Nanobody mutations at a loop-rich site on an F5/8 type C domain

A site that mixes bulky nonpolar side chains with charged groups and loop backbone poses a chemical problem: a binder must cover the former without depriving the latter of polar partners. The target here, an F5/8 type C domain-containing protein from an unclassified Sphingobacterium, presents such a site to a 118-residue nanobody. All structures and binding changes are computed predictions, unconfirmed by measurement.

Target sequence: MVDFLHSRPIGKFEPNPSRYLILDLGISKDISKLYYLPARWLGYNGVVTKYRILTSIDGKNYKKINEGKWEKNTNLKILDSLSVKARYVKFEILESIDEAIISEIGVGN

Starting nanobody: QVQLQESGGGLVQAGGSLRLSCAASAADFSSYNMGWYRQAPGKERAAAAAAWSNGFTYAADSVKGRFTISRDNAKNTVYLQMNSLKPEDTAVYYCAAVHERNYDIIYWGQGTQVTVSS

This is the structural model for those sequences.
């Protein structure tokens, strides 16, 4: 159904601008969906509540395609409204409860 | 099944230190993410620190810089070093274990009381 890149945990408490991760799909693909699964075992700690999505064909030049907020809960978060062809998907963490934690994240069509 | 037994709690003066231990009975301890939760009187149980099976660690903002989680997979044990303790750290501290492949099941210890006097 959906190609996932599993990342656990993500977002160190360091002030480093690495509050992001990049999915490399190998080749350019049509992307209509993104899924984010928060950690479910630490209460709401680590839940991403504000995010930005950027994409790239070459891994160097990124274009913002989406940003928004998610409610503070551990439910699976789904973006169904994407419409882009890209190889690289950058997920930026703008706000989170404590250090961000990502149990799973993926994109699909 | 995982069984967890905490130890090391007690009464300590503000500014002091304690080290909590959690002995785990698990066939494959190295595949578990381990955590420490705490519950103060009248409050919900909240995560304080976690150590993933892959070596990442986490500490809640309220204890960051003061509490350090560590694990010893050879001894099936996870530790919580608590420094610079404050009265607001008073709580029952629980060890928790979650398999890296199944986050829907949390195994809990029985808890150990930490009391920080002013």
């Amino acid at each position: 159904m959906v190609d996932f890149l599993h990342s656990r945990p993500i977002g160190k408490f360091e002030p480093n601008p690495s509050r992001y991760l990049i999915l490399d799909l190998g080749i350019s693909k049509d992307i209509s969906k993104l899924y984010y699964l928060p950690a479910r075992w630490l209460g709401y700690n680590g839940v991403v509540t504000k995010y930005r999505i950027l994409t790239s064909i070459d891994g160097k030049n990124y274009k913002k395609i989406n940003e928004g907020k998610w409610e503070k809960n551990t439910n699976l978060k789904i973006l169904d409204s994407l419409s882009v062809k890209a190889r690289y998907v950058k997920f930026e963490i703008l706000e989170s409860i404590d250090e961000a934690i990502i149990s799973e994240i993926g994109v699909g069509n | 099944q995982v069984q967890l037994q905490e130890s090391g709690g007690g009464l300590v003066q503000a500014g002091g230190s304690l080290r909590l231990s959690c002995a785990a009975s698990a066939a494959d301890f190295s595949s578990y993410n381990m955590g420490w939760y705490r519950q103060a009187p009248g409050k919900e149980r909240a995560a304080a620190a976690a150590a993933w099976s892959n070596g990442f660690t986490y500490a809640a903002d309220s204890v960051k810089g003061r509490f350090t989680i560590s694990r010893d997979n050879a001894k099936n044990t996870v530790y919580l070093q608590m420094n610079s303790l404050k009265p607001e750290d008073t709580a029952v501290y629980y060890c928790a274990a979650v398999h890296e492949r199944n986050y829907d099941i949390i195994y809990w210890g029985q808890g150990t009381q930490v009391t920080v006097s002013s």

Numbering is sequential along each chain and follows no antibody scheme. Each trial mutates the reference, the best nanobody so far, in its binding loops (CDR1, CDR2 and CDR3). The starting design cannot be placed reliably on the target, so its residues have no assignable contacts.

1. Here p.Gly35Asn + p.Asn54Arg + p.Phe56Ile is examined, spanning CDR1 and CDR2. Predicted binding is diminished by it. Adding an amide and a positive charge while removing an aromatic ring leaves the placement uncertain, so no contact explains the decline.

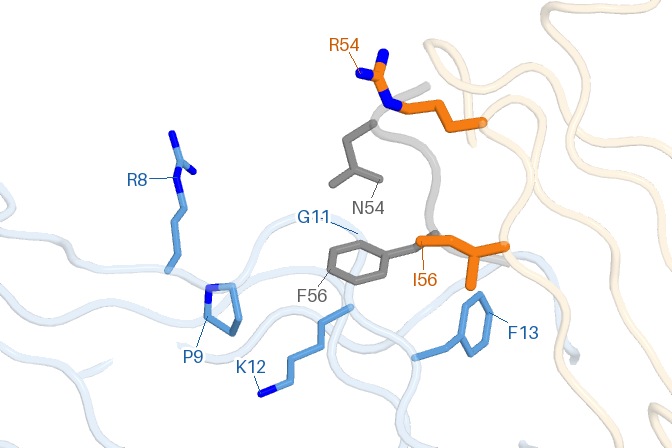
Mutations p.Phe56Ile and p.Asn54Arg with target Gly11, Lys12 and Phe13, showing old side chains in gray, new ones in orange and target residues in blue. Here and below, any dashes link polar atoms that lie close in one sampled model; the discussion ignores those that don't recur across predictions.

2. The combination p.Gly35Tyr + p.Tyr58Phe + p.Glu100Leu adds a ring to CDR1, removes a hydroxyl from CDR2 and takes a charge from CDR3. For predicted binding, it is harmful. This more hydrophobic surface yields no dependable binding mode.

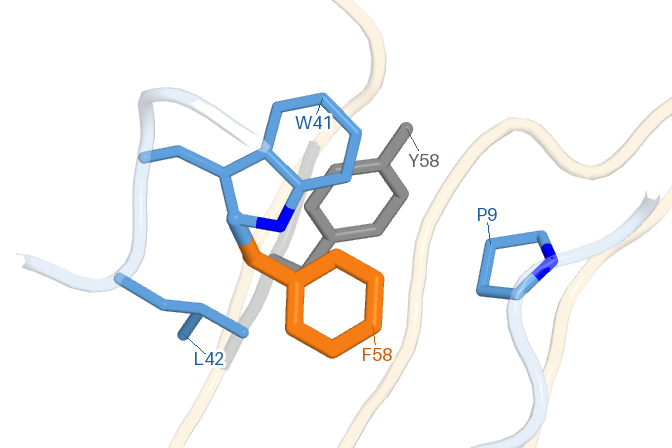
Mutation p.Tyr58Phe with target Pro9, Trp41 and Leu42, the old binder superposed on the new pose.

3. The p.Ala59Trp variant, with an indole replacing a methyl group in CDR2, looks like a worse binder than the reference in the prediction. Its position on the target is unresolved, leaving the cause open.

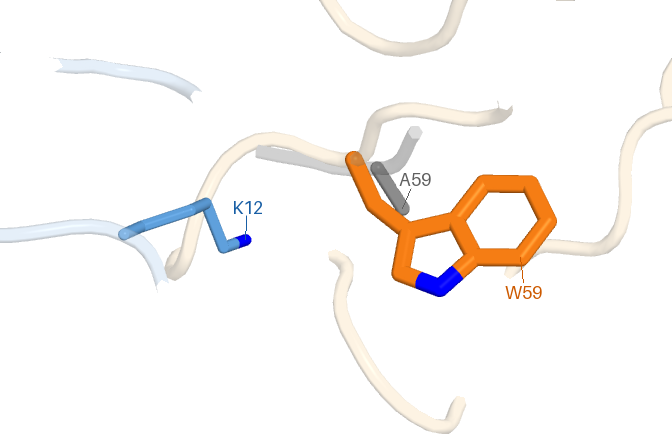
Mutation p.Ala59Trp with target Lys12, the old binder superposed on the new pose.

4. The conservative pair p.Thr57Ser + p.Val98Leu trims a CDR2 side chain and lengthens one in CDR3. Checked in silico, it looks like a downgrade, again without trustworthy contacts to interpret.

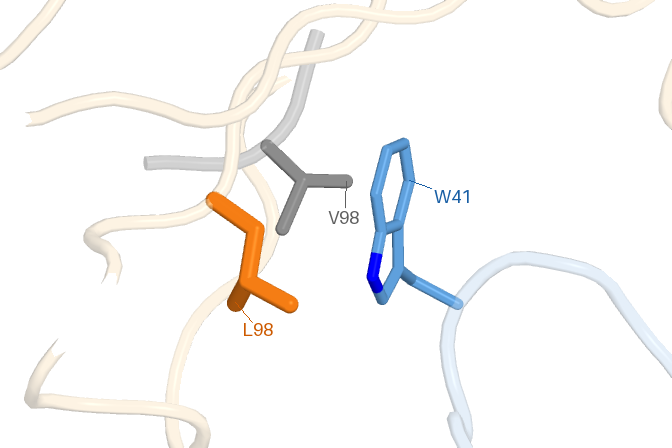
Mutation p.Val98Leu with target Trp41.

5. Here p.Ala50Phe + p.Glu100Arg is examined, enlarging a CDR2 residue and reversing a CDR3 charge. Computed binding is weakened. With no settled geometry, neither bulk nor charge can be blamed.

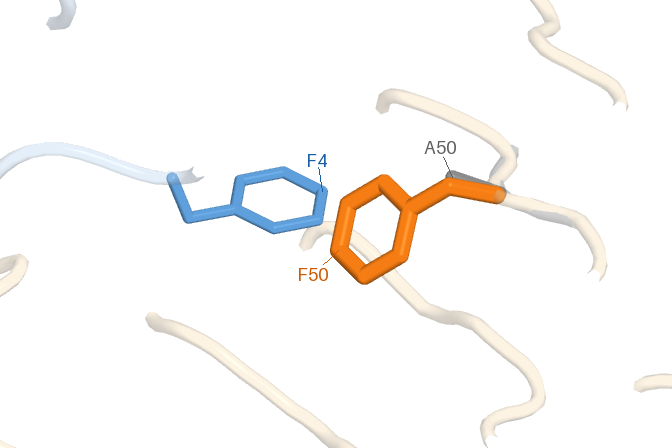
Mutation p.Ala50Phe with target Phe4, the old binder superposed on the new pose.

6. The set p.Ala50Pro + p.Tyr58Leu + p.Tyr103Ser constrains the CDR2 backbone and removes aromatic rings from CDR2 and CDR3. For modelled binding, it is detrimental. The complex is too uncertain to show why, and the starting design remains the reference.

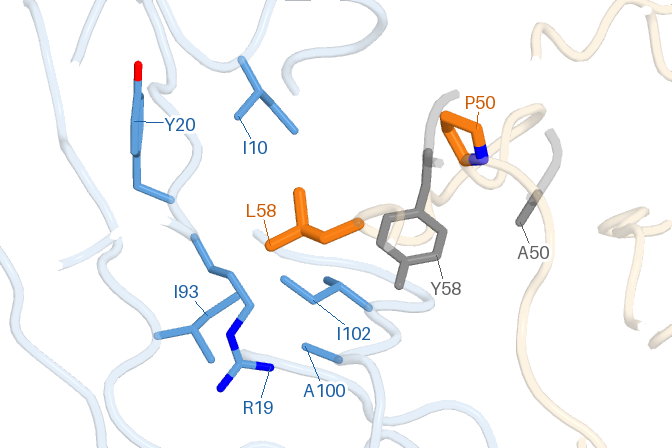
Mutations p.Tyr58Leu and p.Ala50Pro with target Ile10, Arg19, Tyr20 and Ile102, the old binder superposed on the new pose.

7. The p.Phe56Trp + p.Tyr103Glu variant enlarges a CDR2 aromatic residue and puts an acid in CDR3. It looks like a better binder in the prediction and becomes the reference. A defined interface now appears, with binder Trp56 resting on target Phe13. Binder Glu103 lies against target Arg40 and Trp41, hydrogen bonding to the Arg40 backbone and to target Ser103. The broader ring and the new hydrogen bonds plausibly help orient the nanobody, although their contributions cannot be separated.

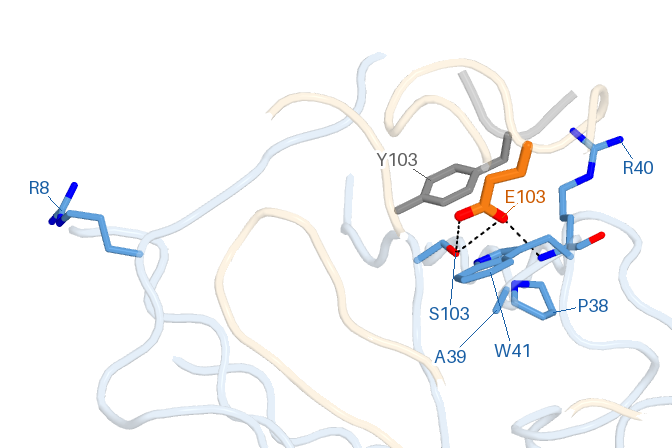
Mutation p.Tyr103Glu with target Arg40, Trp41 and Ser103.

8. The pair p.Asn33Ile + p.Ile106Leu alters CDR1 and CDR3 residues that both lie against target Trp41. Checked in silico, it looks like a large downgrade. The nanobody no longer has a reliable placement. Altered side-chain shapes may fit the target indole poorly, but either mutation could be responsible.

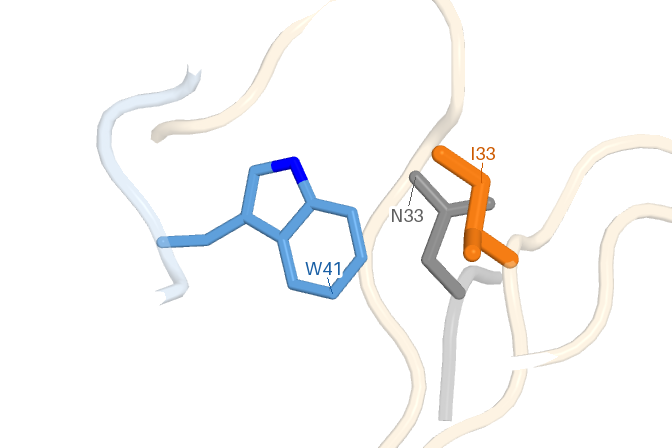
Mutation p.Asn33Ile with target Trp41.

9. Here p.Asn33Tyr is examined alone, replacing the amide that contacts target Trp41. Predicted binding is essentially unaffected, and the reference keeps Asn33. Tyrosine preserves the Trp41 contact, while binder Trp56 gains contact with target Gly11 and binder Tyr58 loses contact with target Glu99. Position 33 thus appears to have room for a ring without profiting from it.

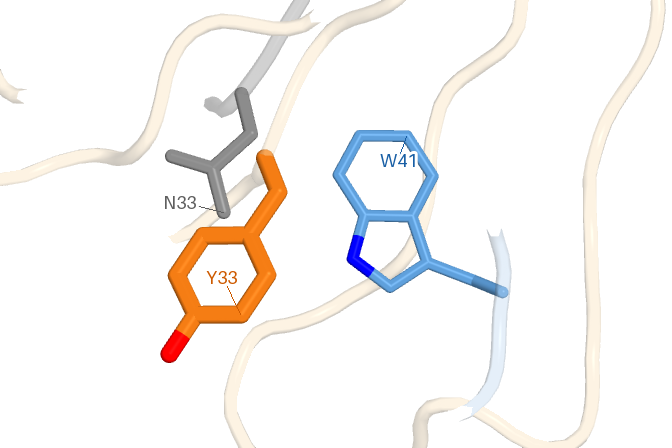
Mutation p.Asn33Tyr with target Trp41.

10. The set p.Tyr58His + p.Arg101Asp + p.Ile106Gln spans CDR2 and CDR3. Binder Tyr58 hydrogen bonds to target Asn45 and Asp98 and lies against these, Glu99 and Ile101. Binder Arg101 has no persistent partner, and binder Ile106 contacts target Trp41. For predicted binding, the set is beneficial, and all three mutations are carried forward. His58 keeps the Asn45 hydrogen bond and the packing against Asn45, Asp98 and Ile101, while Gln106 still meets Trp41. Binder Glu103 gains a salt bridge to target Arg40. A more negative CDR3 may suit that arginine, though no mutation is isolated.

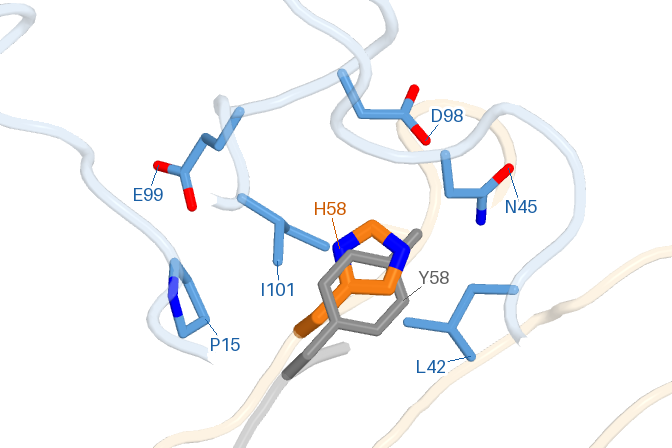
Mutation p.Tyr58His with target Asn45, Asp98, Glu99 and Ile101.

11. The p.Glu100Tyr + p.Glu103Gln variant removes two CDR3 acids. Glu100 only grazes target Lys12, whereas Glu103 contacts target Trp41 and engages Arg40 through packing, a salt bridge and a hydrogen bond to its backbone. In the prediction, the variant looks like a far worse binder than the reference. No dependable binding mode remains. Loss of negative charge near Arg40 may contribute, as may the added bulk at binder position 100.

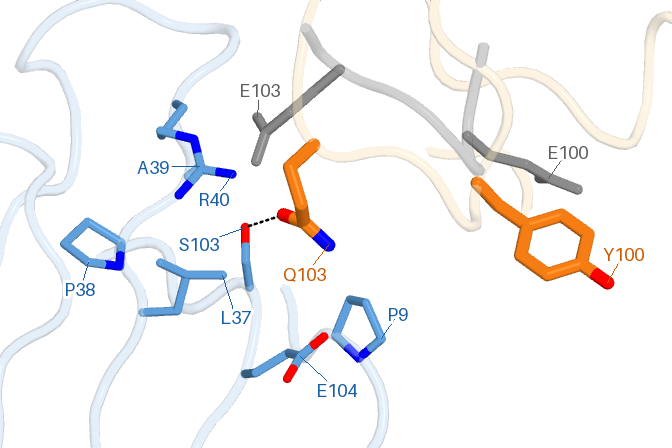
Mutations p.Glu103Gln and p.Glu100Tyr with target Pro9, Arg40, Ser103 and Glu104.

12. The set p.His58Ser + p.Glu100Arg + p.Asp104Glu changes the histidine bonded to target Asn45, the glutamate brushing target Lys12 and the aspartate that forms a salt bridge with target Arg40. Checked in silico, it looks like a severe downgrade. The placement becomes uncertain, so lost ring packing, repulsion from Lys12 and an overlong acid are only candidate explanations.

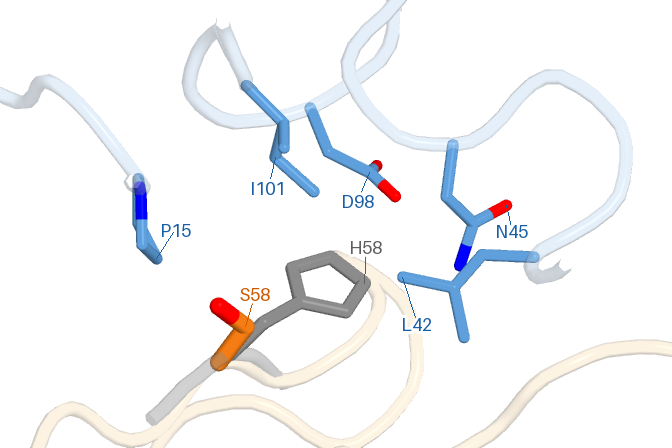
Mutation p.His58Ser with target Asn45, Asp98 and Ile101, the variant superposed on the earlier design's pose.

13. Here p.Gly35Ser is examined, at a CDR1 glycine that scarcely reaches target Trp41. Predicted binding is enhanced by it, and Ser35 enters the reference. The serine sits against Trp41, and binder Tyr37 and Gln106 gain hydrogen bonds to the backbone of target Leu42 and Trp41, respectively. A small side chain probably fills space beside the indole and settles this target loop. Binder Glu103 meanwhile loses its contacts with Arg40, suggesting that its salt bridge is dispensable in this arrangement.

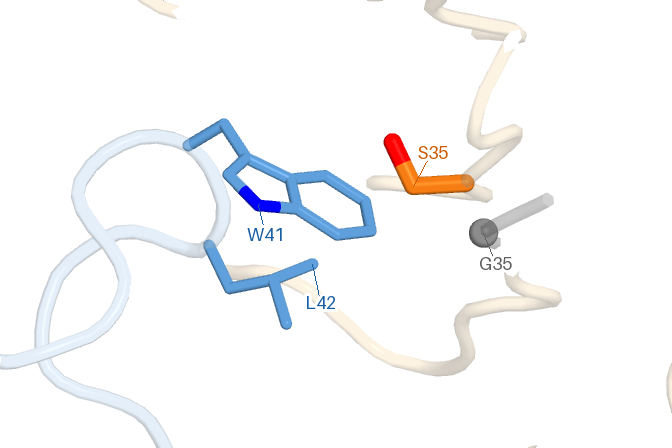
Mutation p.Gly35Ser with target Trp41 and Leu42.

14. The pair p.Asn33Leu + p.Trp56Met replaces residues resting on target Trp41 and Lys12, respectively. For computed binding, it is harmful. Leu33 finds no lasting partner, and Met56 contacts target Gly11. Binder Ser35, Ala50 and Trp52 lose their packing against Trp41, although Gln106 gains it and the Glu103 backbone hydrogen bonds to that residue. A looser enclosure of the indole may explain the decline.

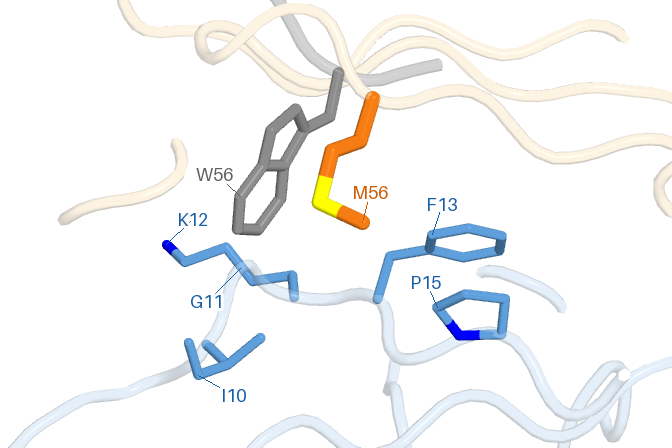
Mutation p.Trp56Met with target Gly11, Lys12 and Phe13.

15. The p.Ser35Gly + p.Trp52Phe variant removes the serine beside target Trp41 and shrinks a CDR2 ring spanning target Trp41, Leu42 and Ile101. As modelled, it looks like a much worse binder than the reference. Gly35 hardly meets Trp41, Phe52 misses Leu42, and the hydrogen bonds gained in trial 13 disappear. Binder Tyr37 now leans on Trp41, and Glu103 bonds again to the Arg40 backbone and target Ser103. The reversion undoes an earlier gain, and the size of the drop suggests that the smaller ring also carries a cost.

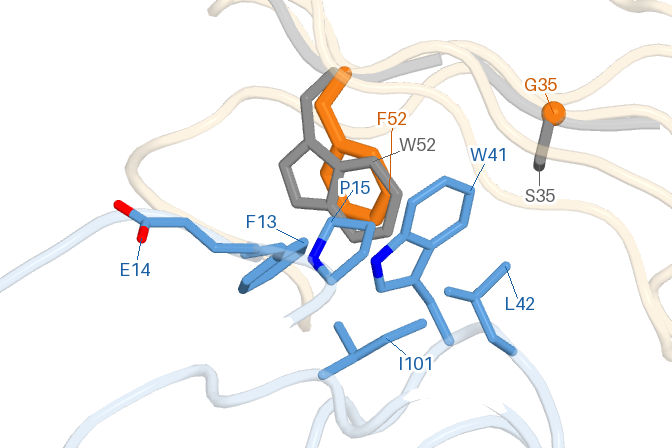
Mutations p.Trp52Phe and p.Ser35Gly with target Trp41, Leu42 and Ile101, the old binder superposed on the new pose.

16. The pair p.Val98Pro + p.Glu103Tyr changes CDR3 residues that both contact target Trp41. Checked in silico, it looks like a major downgrade. The complex loses its defined geometry. Proline may distort the base of the loop, and Tyr103 restores a residue of the poorly placed starting design, but the effects are confounded.

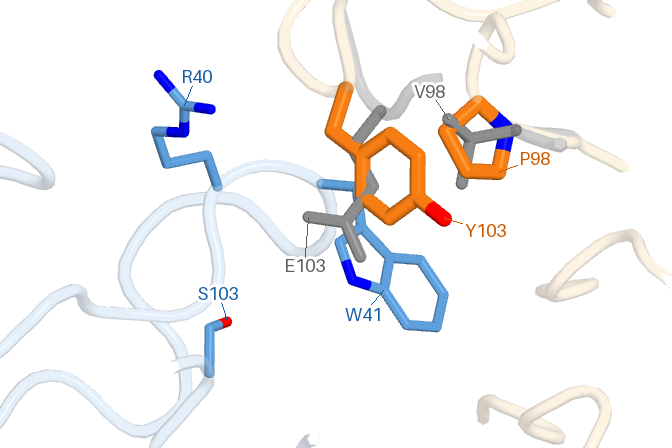
Mutations p.Glu103Tyr and p.Val98Pro with target Arg40, Trp41 and Ser103.

17. Here p.Asn33Met + p.Gln106Leu is examined, replacing an amide that lies against target Trp41 and another that hydrogen bonds to its backbone. Predicted binding is diminished, and the reference stands. Met33 contacts target Leu42 instead, while Leu106 touches Trp41 with a side chain unable to hydrogen bond. The binder's Glu103 backbone gains a bond to Trp41, but Ser35 and Ala50 lose their packing on it, as does Tyr37 on Leu42. The nonpolar pair seems to disturb the fit around this loop.

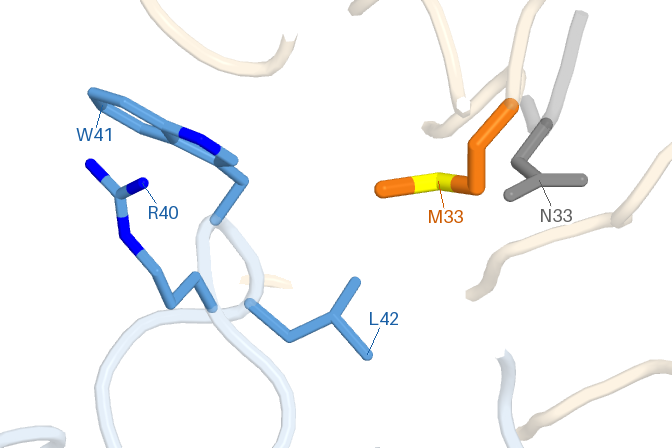
Mutation p.Asn33Met with target Arg40, Trp41 and Leu42.

The best design overall comes from trial 13 and carries p.Gly35Ser + p.Phe56Trp + p.Tyr58His + p.Arg101Asp + p.Tyr103Glu + p.Ile106Gln. It is predicted to bind far better than the start, with moderate confidence in the modelled interface.

Final sequence: QVQLQESGGGLVQAGGSLRLSCAASAADFSSYNMSWYRQAPGKERAAAAAAWSNGWTHAADSVKGRFTISRDNAKNTVYLQMNSLKPEDTAVYYCAAVHEDNEDIQYWGQGTQVTVSS

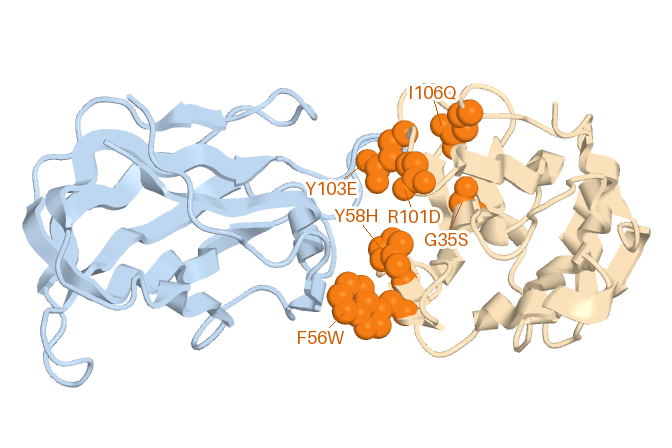
The final complex, with the target pale blue, the binder pale orange and side chains differing from the start as orange spheres.

The predictions favor a binder that encloses target Trp41 and Leu42 while satisfying the neighboring backbone. Binder Asn33, Ser35, Ala50, Trp52, Val98 and Glu103 surround the indole, and Tyr37 and Gln106 supply hydrogen bonds to the loop. Serine over glycine at position 35 is the only gain isolated by a single mutation. Combined mutations point to tryptophan at 52 and 56, an acid at 103 and an amide at 106.

Around this core, the model pairs binder Asp104 with target Arg40, binder His58 with target Asn45, and binder Trp56 and the Thr57 backbone with target Lys12. Framework Lys64 forms a salt bridge with target Glu99, while framework Asp61 makes a backbone hydrogen bond to target Asp98 despite their like charges.

The predictions disfavor combinations that put aliphatic residues at 33, leucine at 106 or proline at 98, shrink either tryptophan, or replace Glu103. On this site they favor a close fit with well-placed polar groups over added hydrophobicity alone.